# Designing a minibinder for SKP1-like protein 11

The target was SKP1-like protein 11 from Nicotiana.

Target sequence: MSSEKLLTLKTSDGAEFQIEEAVAVRSQLIKNMAEAEGAIHLPNVRSDTMIKVIEYWKKHSEKGISEDELNNFDKNLVKLHHSDLFELVVAANFLADR

Starting binder sequence: MMSELAELVVRRMLAYFKRENEEELSEPTEELLREYSEKVEEIIEEHGDAEIEEIWREISEAFEEFLKKYKALQ

Backbone model:
Amino acid sequence: MSSEKLLTLKTSDGAEFQIEEAVAVRSQLIKNMAEAEGAIHLPNVRSDTMIKVIEYWKKHSEKGISEDELNNFDKNLVKLHHSDLFELVVAANFLADR
Amino acid sequence: MMSELAELVVRRMLAYFKRENEEELSEPTEELLREYSEKVEEIIEEHGDAEIEEIWREISEAFEEFLKKYKALQ
């Protein structure tokens, strides 16, 4: 039985995201913070960046997805301007994505 | 421990650097990538929640140092 627990993530610019715990626990930070009650505050992540991170997590959580499909998804995800790439590397390191 | 997403992003940033240098450069070592990721974590830890623009600036500067090491190892 999969967990249906939803976590609330609040980004630095005040946006809120609801995400299944099972999808988000690849982030060691969120895994640690999910033990506490309340919204998980992410002061180093803007909403635009969080959207990309969540898309990455959801895609990499799909069962039965081929390596070719994942590779194509990853390549498209990071077709971004330099400034957006720096924001994403900050988020990835802050969230300790595995 | 290197984030998988962070590694993906750093490799994309290197693709831009490789194009600008007009040289065929080898892939970075895992050790070099880990070094950069650890530096990014250190910068984030040093600045607290309220200093995101300073974190971005320092991480950009750290990437320039990463590029210098990467180029020197070629």

All structures and effects on binding were computed rather than measured.

## Design 1: A6T and L8R

The A6T/L8R variant was predicted to bind far less tightly than its parent, the starting binder. In helix 1, Ala6 had grazed the target, while Leu8 rested against target Asp74 and Val78. The variant had no reliable pose. Arginine may have suited Val78 poorly, but threonine's extra bulk could also have contributed.

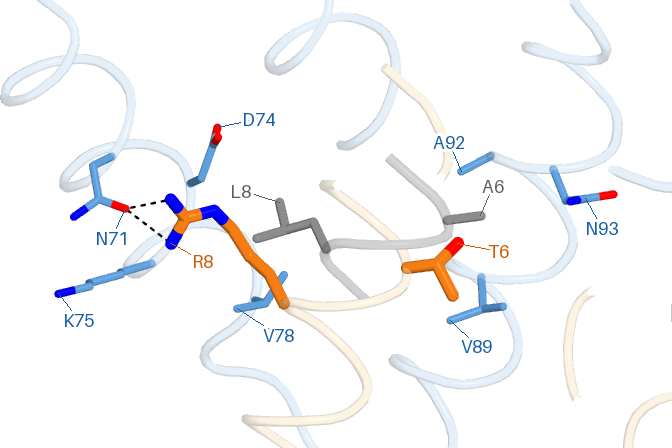
L8R and A6T near target Asp74, Val78, Val89 and Ala92, with old side chains gray, new ones orange and target residues blue. These views use one predicted model apiece and draw its polar contacts as dashes; only those that persist from model to model count as bonds in the text.

## Design 2: V9I, R12S and I44R

Carrying V9I, R12S and I44R, the binder was expected to be much weaker than the parent, and could not be placed confidently. Val9 had touched target Leu85, Leu88 and Val89, Arg12 had hydrogen-bonded to the backbone of target Val78, and Ile44 in helix 2 had met target Val90 and Phe94. Added bulk, lost reach or charge beside nonpolar residues could each have been responsible.

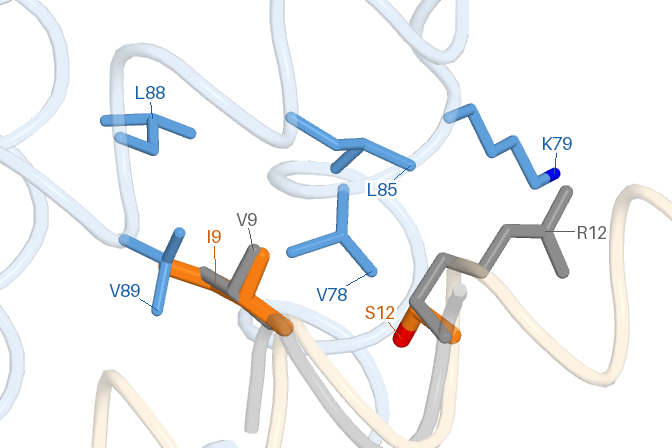
V9I and R12S beside target Val78, Leu85, Leu88 and Val89.

## Design 3: Y16F and G48R

Applied to the parent, Y16F and G48R strongly disfavored predicted binding. Tyr16 in helix 1 had lain against target His82 and Leu85 and hydrogen-bonded to the Leu80 backbone, a bond phenylalanine's ring cannot make. Replacing Gly48, which had no steady contact, might also have strained its loop. No dependable pose emerged.

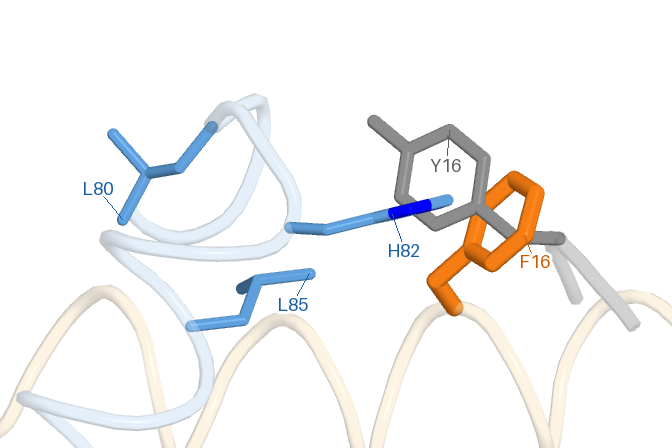
Y16F overlaid on the parent's pose, near target Leu80, His82 and Leu85.

## Design 4: E20I and I59V

With E20I and I59V, the modelled binder was far looser than the parent, and its position was uncertain. Glu20 in helix 1 had only brushed target His82, whereas Ile59 in helix 3 sat against target Phe86 and Val90. The shorter valine may have underfilled this site, although the mutations were not separated.

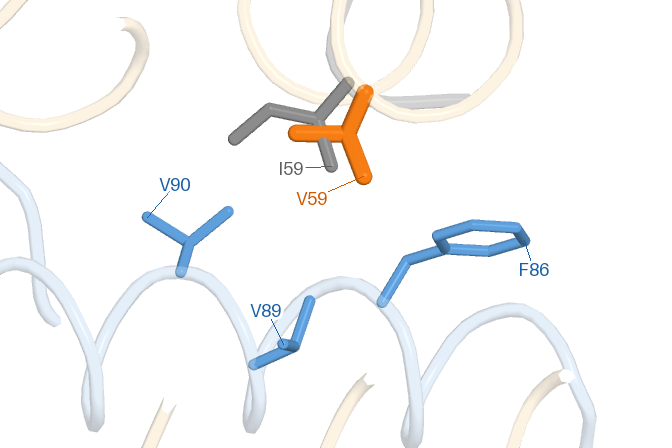
I59V overlaid on the parent's pose, near target Phe86, Val89 and Val90.

## Design 5: M1V, L5Q and Y36W

Taken together, M1V, L5Q and Y36W were predicted to weaken binding greatly, leaving no credible pose. Terminal Met1 and Tyr36 in helix 2 had been marginal contacts, but Leu5 in helix 1 had nestled among target Val53, Tyr56, Ala92 and Asp97. A polar amide plausibly suited this largely nonpolar site poorly.

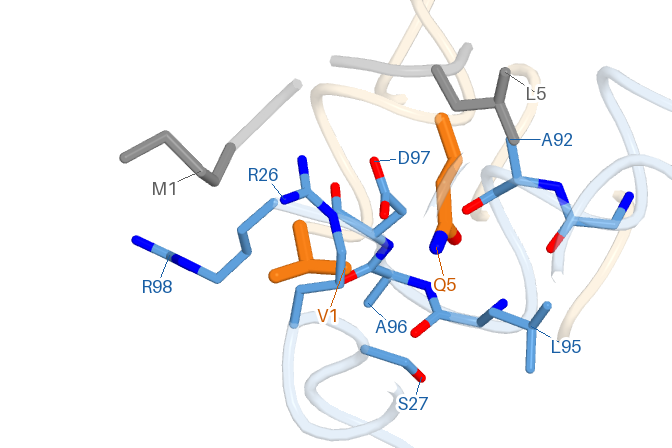
L5Q and M1V overlaid on the parent's pose, near target Ala92, Asp97 and Arg98.

## Design 6: M1S, L5I and M13F

Bearing M1S, L5I and M13F, the binder was probably much weaker than the parent, and the model could not settle its placement. Isoleucine kept position 5 nonpolar but branches nearer the backbone, so shape may have mattered. Phenylalanine also replaced a flexible helix 1 side chain against target Leu85 and Phe86, which prevented assigning a cause.

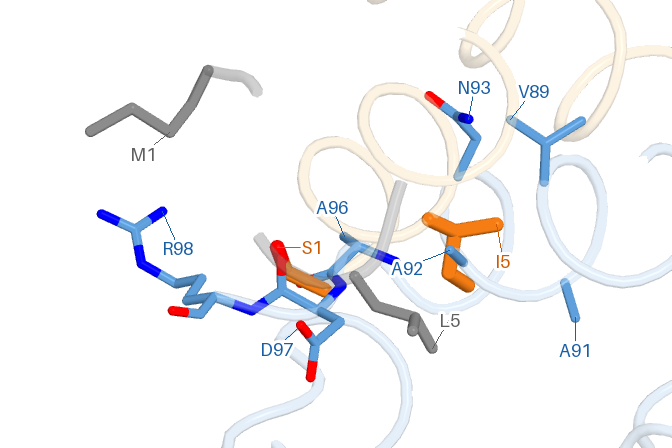
L5I and M1S overlaid on the parent's pose, near target Ala92, Asp97 and Arg98.

## Design 7: L5E, Y36N and E41D

Introducing L5E, Y36N and E41D sharply disfavored computed binding and gave no reliable pose. Glutamate put a negative charge into Leu5's mostly nonpolar site, near target Asp97, a likely mismatch. In helix 2, the mutations removed the Tyr36 ring and shortened Glu41, which had leaned on target Asn93.

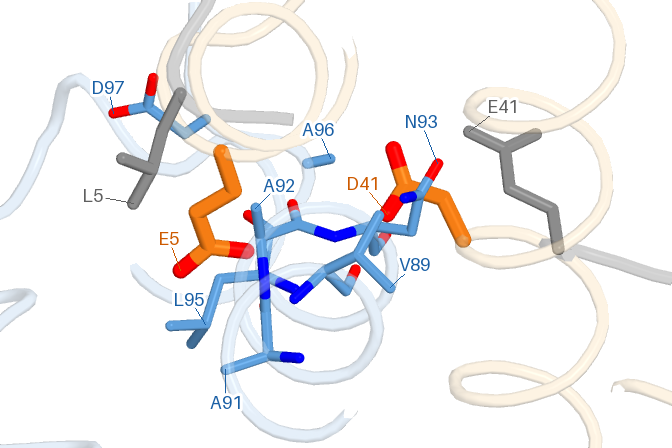
L5E and E41D overlaid on the parent's pose, near target Ala92, Asn93 and Asp97.

## Design 8: W56P

Evaluation of W56P predicted a tighter binder, which became the new parent. Trp56 in helix 3 had pressed against target Glu87 and Val90, whereas proline only skimmed Phe86 and Glu87. Elsewhere, binder Glu4 gained a backbone-to-backbone hydrogen bond with target Arg98. Proline usually disrupts helices, and the local contacts did not explain the gain; removing a bulky ring may have eased the fit.

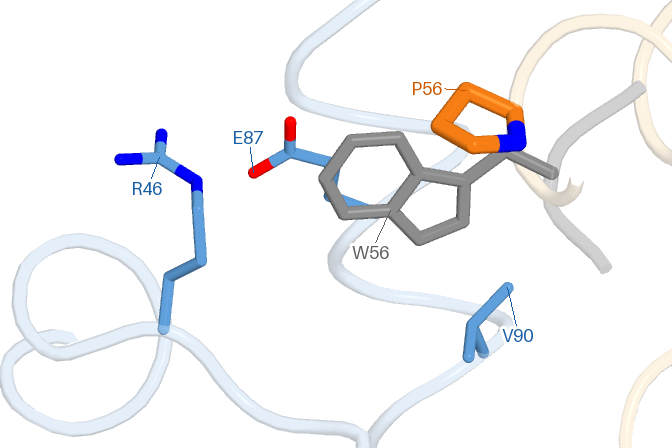
W56P near target Arg46, Glu87 and Val90.

## Design 9: S3G and V9W

The S3G/V9W variant was predicted to bind far less tightly than the parent and lacked a trustworthy pose. Glycine removed the side chain of Ser3, which had touched target Asp97 from the binder's opening loop. Tryptophan may have been too large for Val9's place against target Leu85, Leu88 and Val89.

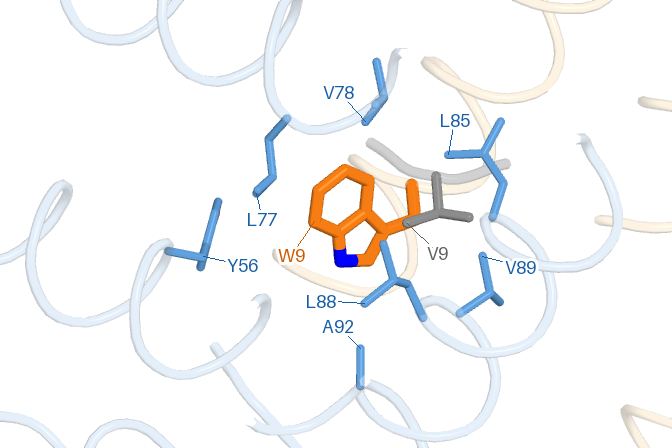
V9W among target Val78, Leu85, Leu88 and Val89.

## Design 10: L8P and Y16M

Carrying L8P and Y16M, the binder was expected to be much weaker, with no well-defined placement. Proline could have distorted helix 1 where Leu8 met target Asp74 and Val78. Methionine lacked the hydroxyl with which Tyr16 could bond to the backbone of target Leu80.

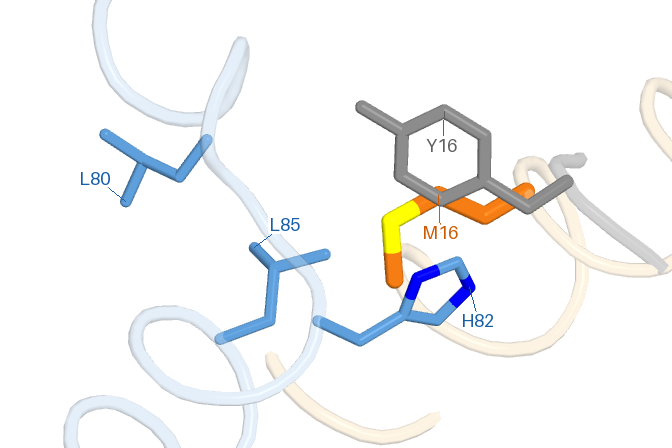
Y16M overlaid on the parent's pose, near target Leu80, His82 and Leu85.

## Design 11: E4Q and V10S

Applied to helix 1 of the parent, E4Q and V10S heavily disfavored predicted binding. Glutamine could not preserve Glu4's salt bridge with target Arg26, and serine put a polar group where Val10 had grazed target Val89. Without a reliable pose, the cause remained unresolved.

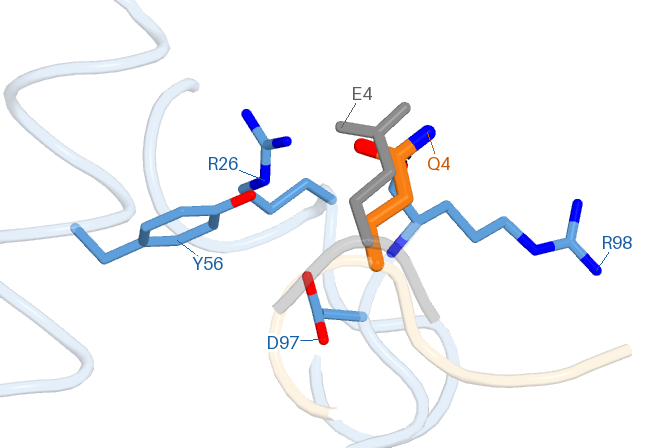
E4Q near target Arg26, Asp97 and Arg98.

## Design 12: K39R

With K39R alone, the modelled binder was far looser than the parent. Neither side chain at this helix 2 position touched the target steadily, yet the pose shifted. Binder Ser37 lost its hydrogen bond to target Asn93, and Ile44 left target Val90 and Phe94. Leu5 and Phe63 gained contacts with target Val53 and Val89, respectively, but apparently did not compensate. The effect seemed indirect.

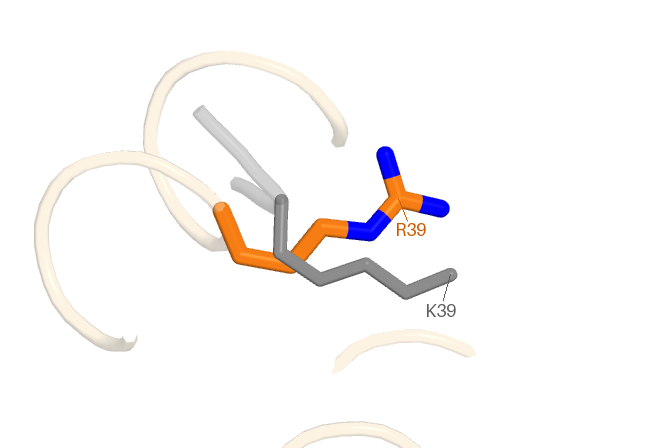
K39R with the parent overlaid on the new pose, and no target residue close enough to draw.

## Design 13: M1S and E4R

Together, M1S and E4R were predicted to tighten binding, and both were carried forward. Unlike Met1, Ser1 hydrogen-bonded to target Arg98. Arg4 gave up the salt bridge to target Arg26, and its backbone bonded to Asp97 instead of Arg98. Binder Ser3 gained a hydrogen bond to target Asp97, while Leu5 traded contact with Asp97 for Val53, and Leu8 reached target Tyr56. This rearrangement may have supplied the benefit, and the Arg26 salt bridge appeared dispensable.

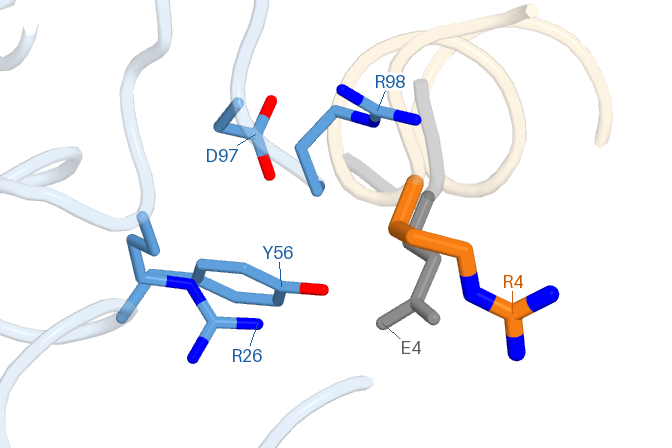
E4R among target Arg26, Tyr56, Asp97 and Arg98.

## Design 14: Y16Q and Y36F

Bearing Y16Q and Y36F, the binder was probably weaker than the parent. Gln16 kept the hydrogen bond to the target's Leu80 backbone and added one to His82, but lost contact with Leu85. Phe36 only grazed target Val89, and binder Glu41 left target Asn93. Hydrogen bonding may not have made up for the missing ring at position 16.

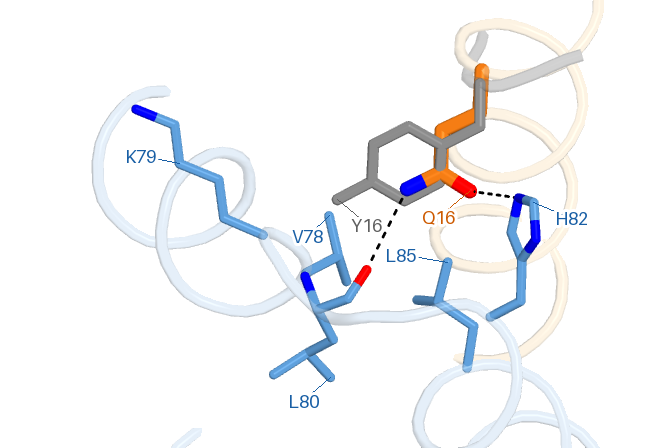
Y16Q beside target Leu80, His82 and Leu85.

## Design 15: Y36F and I43D

Introducing Y36F and I43D strongly disfavored computed binding. Phe36 again brushed target Val89, and Glu41 again left target Asn93. Position 43 made no steady contact before or after, so the contacts hardly explained so large a loss. Aspartate, a poor helix former, may have unsettled helix 2.

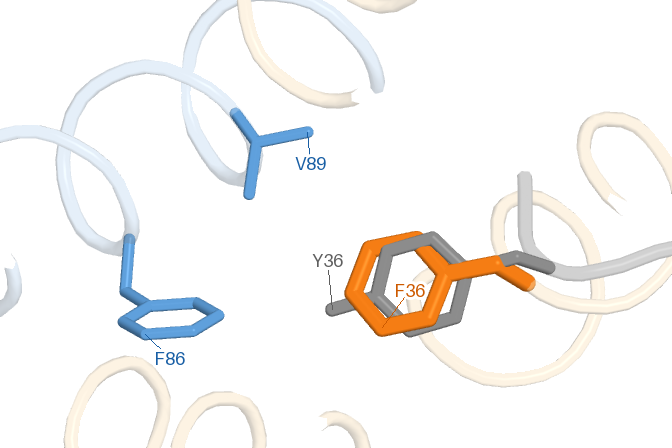
Y36F near target Phe86 and Val89.

## Design 16: S37N, I52G and I55Y

Evaluation of S37N, I52G and I55Y predicted a much looser binder. Asn37 lost serine's hydrogen bond to target Asn93, although binder Tyr36 gained one. In helix 3, Gly52 exchanged side-chain packing for a backbone bond to target Asn44, and Tyr55 met target Phe94 instead of Val90, bonding to its backbone. Binder Ser1 and Arg12 lost their bonds to target Arg98 and Val78, and Arg12 left Leu85. These losses, or glycine's flexibility, may have outweighed the new contacts.

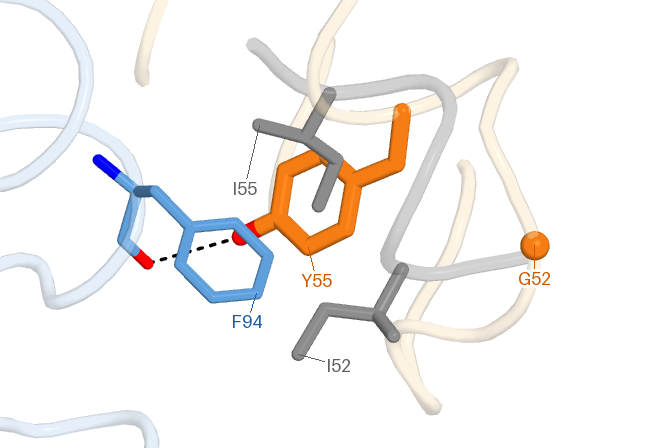
I55Y and I52G near target Phe94, with the parent overlaid on the new pose.

## Design 17: M13Y, Y36F and K39R

The M13Y/Y36F/K39R variant was predicted to bind more tightly and became the parent. Tyr13 retained methionine's contacts with target Leu85 and Phe86 and extended to His82, plausibly a good setting for an aromatic ring. Phe36 settled against target Val89 and Asn93, while Arg39 still made no steady contact.

The pose shifted, bringing binder Val10, Ile52 and Glu53 against target Val89, Phe94 and Pro43, respectively, while the binder's N-terminal end lost hydrogen bonds to target Asp97 and Arg98. Because K39R alone had been unfavorable, context evidently mattered, and no single mutation could be credited.

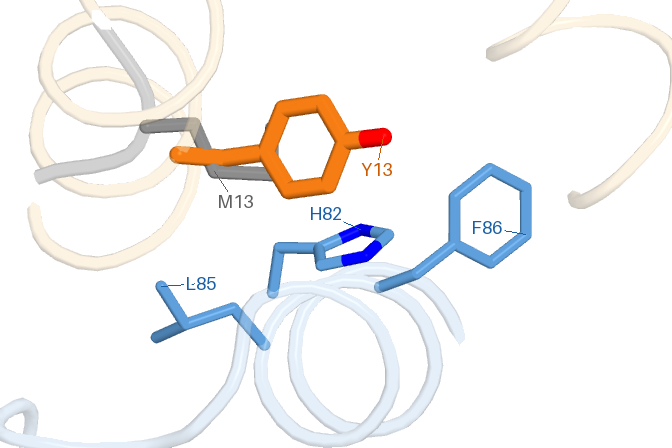
M13Y beside target His82, Leu85 and Phe86.

## Design 18: V9A and E35A

Carrying V9A and E35A, the binder was expected to be stronger than the parent, and both mutations were kept. Ala9 left target Leu85 but stayed against Leu88 and Val89, and binder Leu5 now reached Leu88. Arg12 lost its bond to target Val78, and Phe36 left target Asn93. A smaller residue may have let helix 1 seat better, consistent with designs 2 and 9. Ala35 made no steady contact but could have stabilized helix 2.

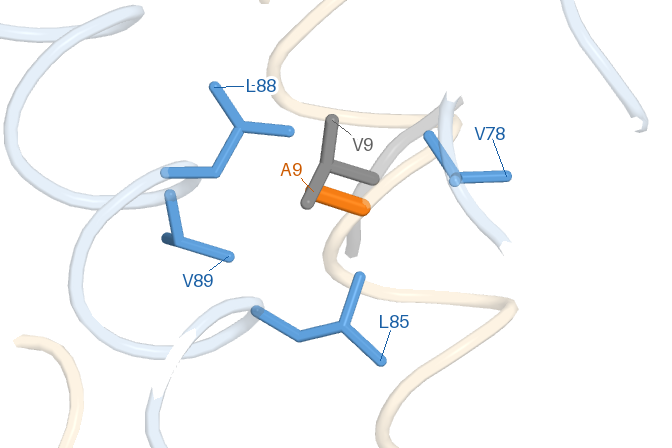
V9A near target Leu85, Leu88 and Val89.

## Design 19: Y16Q, I44R and I59M

Applied to the parent, Y16Q, I44R and I59M disfavored predicted binding and were not kept. Gln16 bonded to target His82 but lost Leu80 and Leu85, and Arg44 made no steady contact. Whereas Ile59 had rested on target Val90, Asn93 and Phe94, methionine merely grazed Val89. In the shifted pose, binder Met2 gained packing, but Ser3 left target Asp97 and Leu5 left target Val53. Lost packing at several sites was a likely cause.

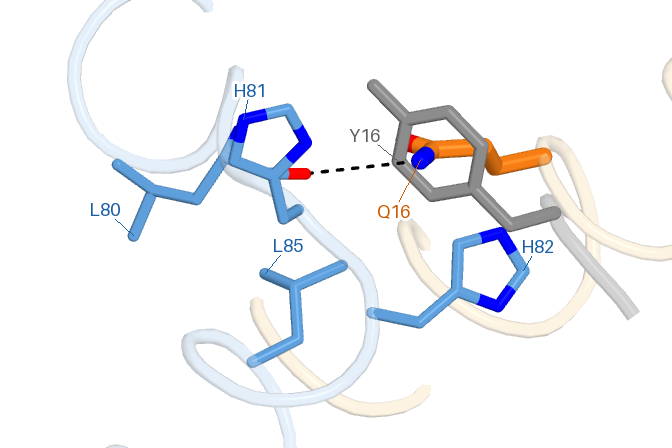
Y16Q near target Leu80, His82 and Leu85.

## The final binder and the target's preferences

Design 18 was the best overall, with a confidently modelled interface and predicted binding far stronger than at the start. It carried M1S, E4R, V9A, M13Y, E35A, Y36F, K39R and W56P.

Final binder sequence: SMSRLAELAVRRYLAYFKRENEEELSEPTEELLRAFSERVEEIIEEHGDAEIEEIPREISEAFEEFLKKYKALQ

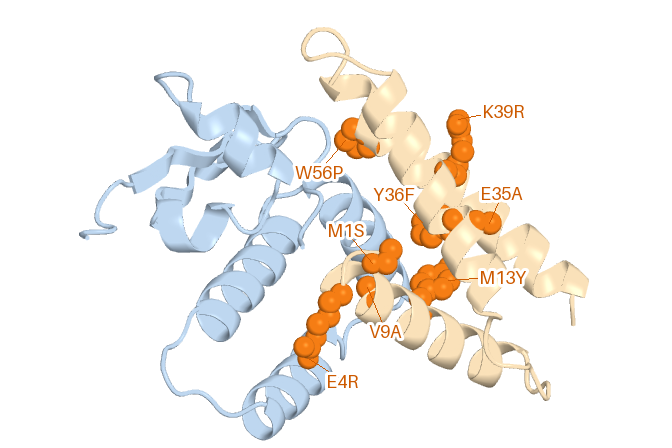
The final complex, with the target pale blue, the binder pale orange and side chains that differ from the start shown as orange spheres.

The predictions favored mainly nonpolar packing along helix 1: leucine at position 5 against target Val53, Tyr56, Leu88 and Ala92, a small residue at 9 against Leu88 and Val89, and tyrosines at 13 and 16 over His82 and Leu85. Leu8, Val10 and Arg12 extended this face. Polar partners suited the edges, where binder Ser3 and Tyr16 bonded to the backbones of target Asp97 and Leu80, and Arg4 engaged target Asn71 and Asp74.

Nonpolar side chains were also favored on the other helices. Binder Phe36 and Phe63 covered target Val89, Phe63 also met Phe86, and Ile52, Ile55, Pro56 and Ile59 gathered around target Phe94. At position 56, proline was preferred to tryptophan.

The predictions argued against replacing Leu5, Leu8, Tyr16 or Ile59, enlarging position 9, or putting charge at 43 or 44, although these changes were only tested in combination. They also favored checking the whole pose after any mutation, since even a residue away from the interface could shift it.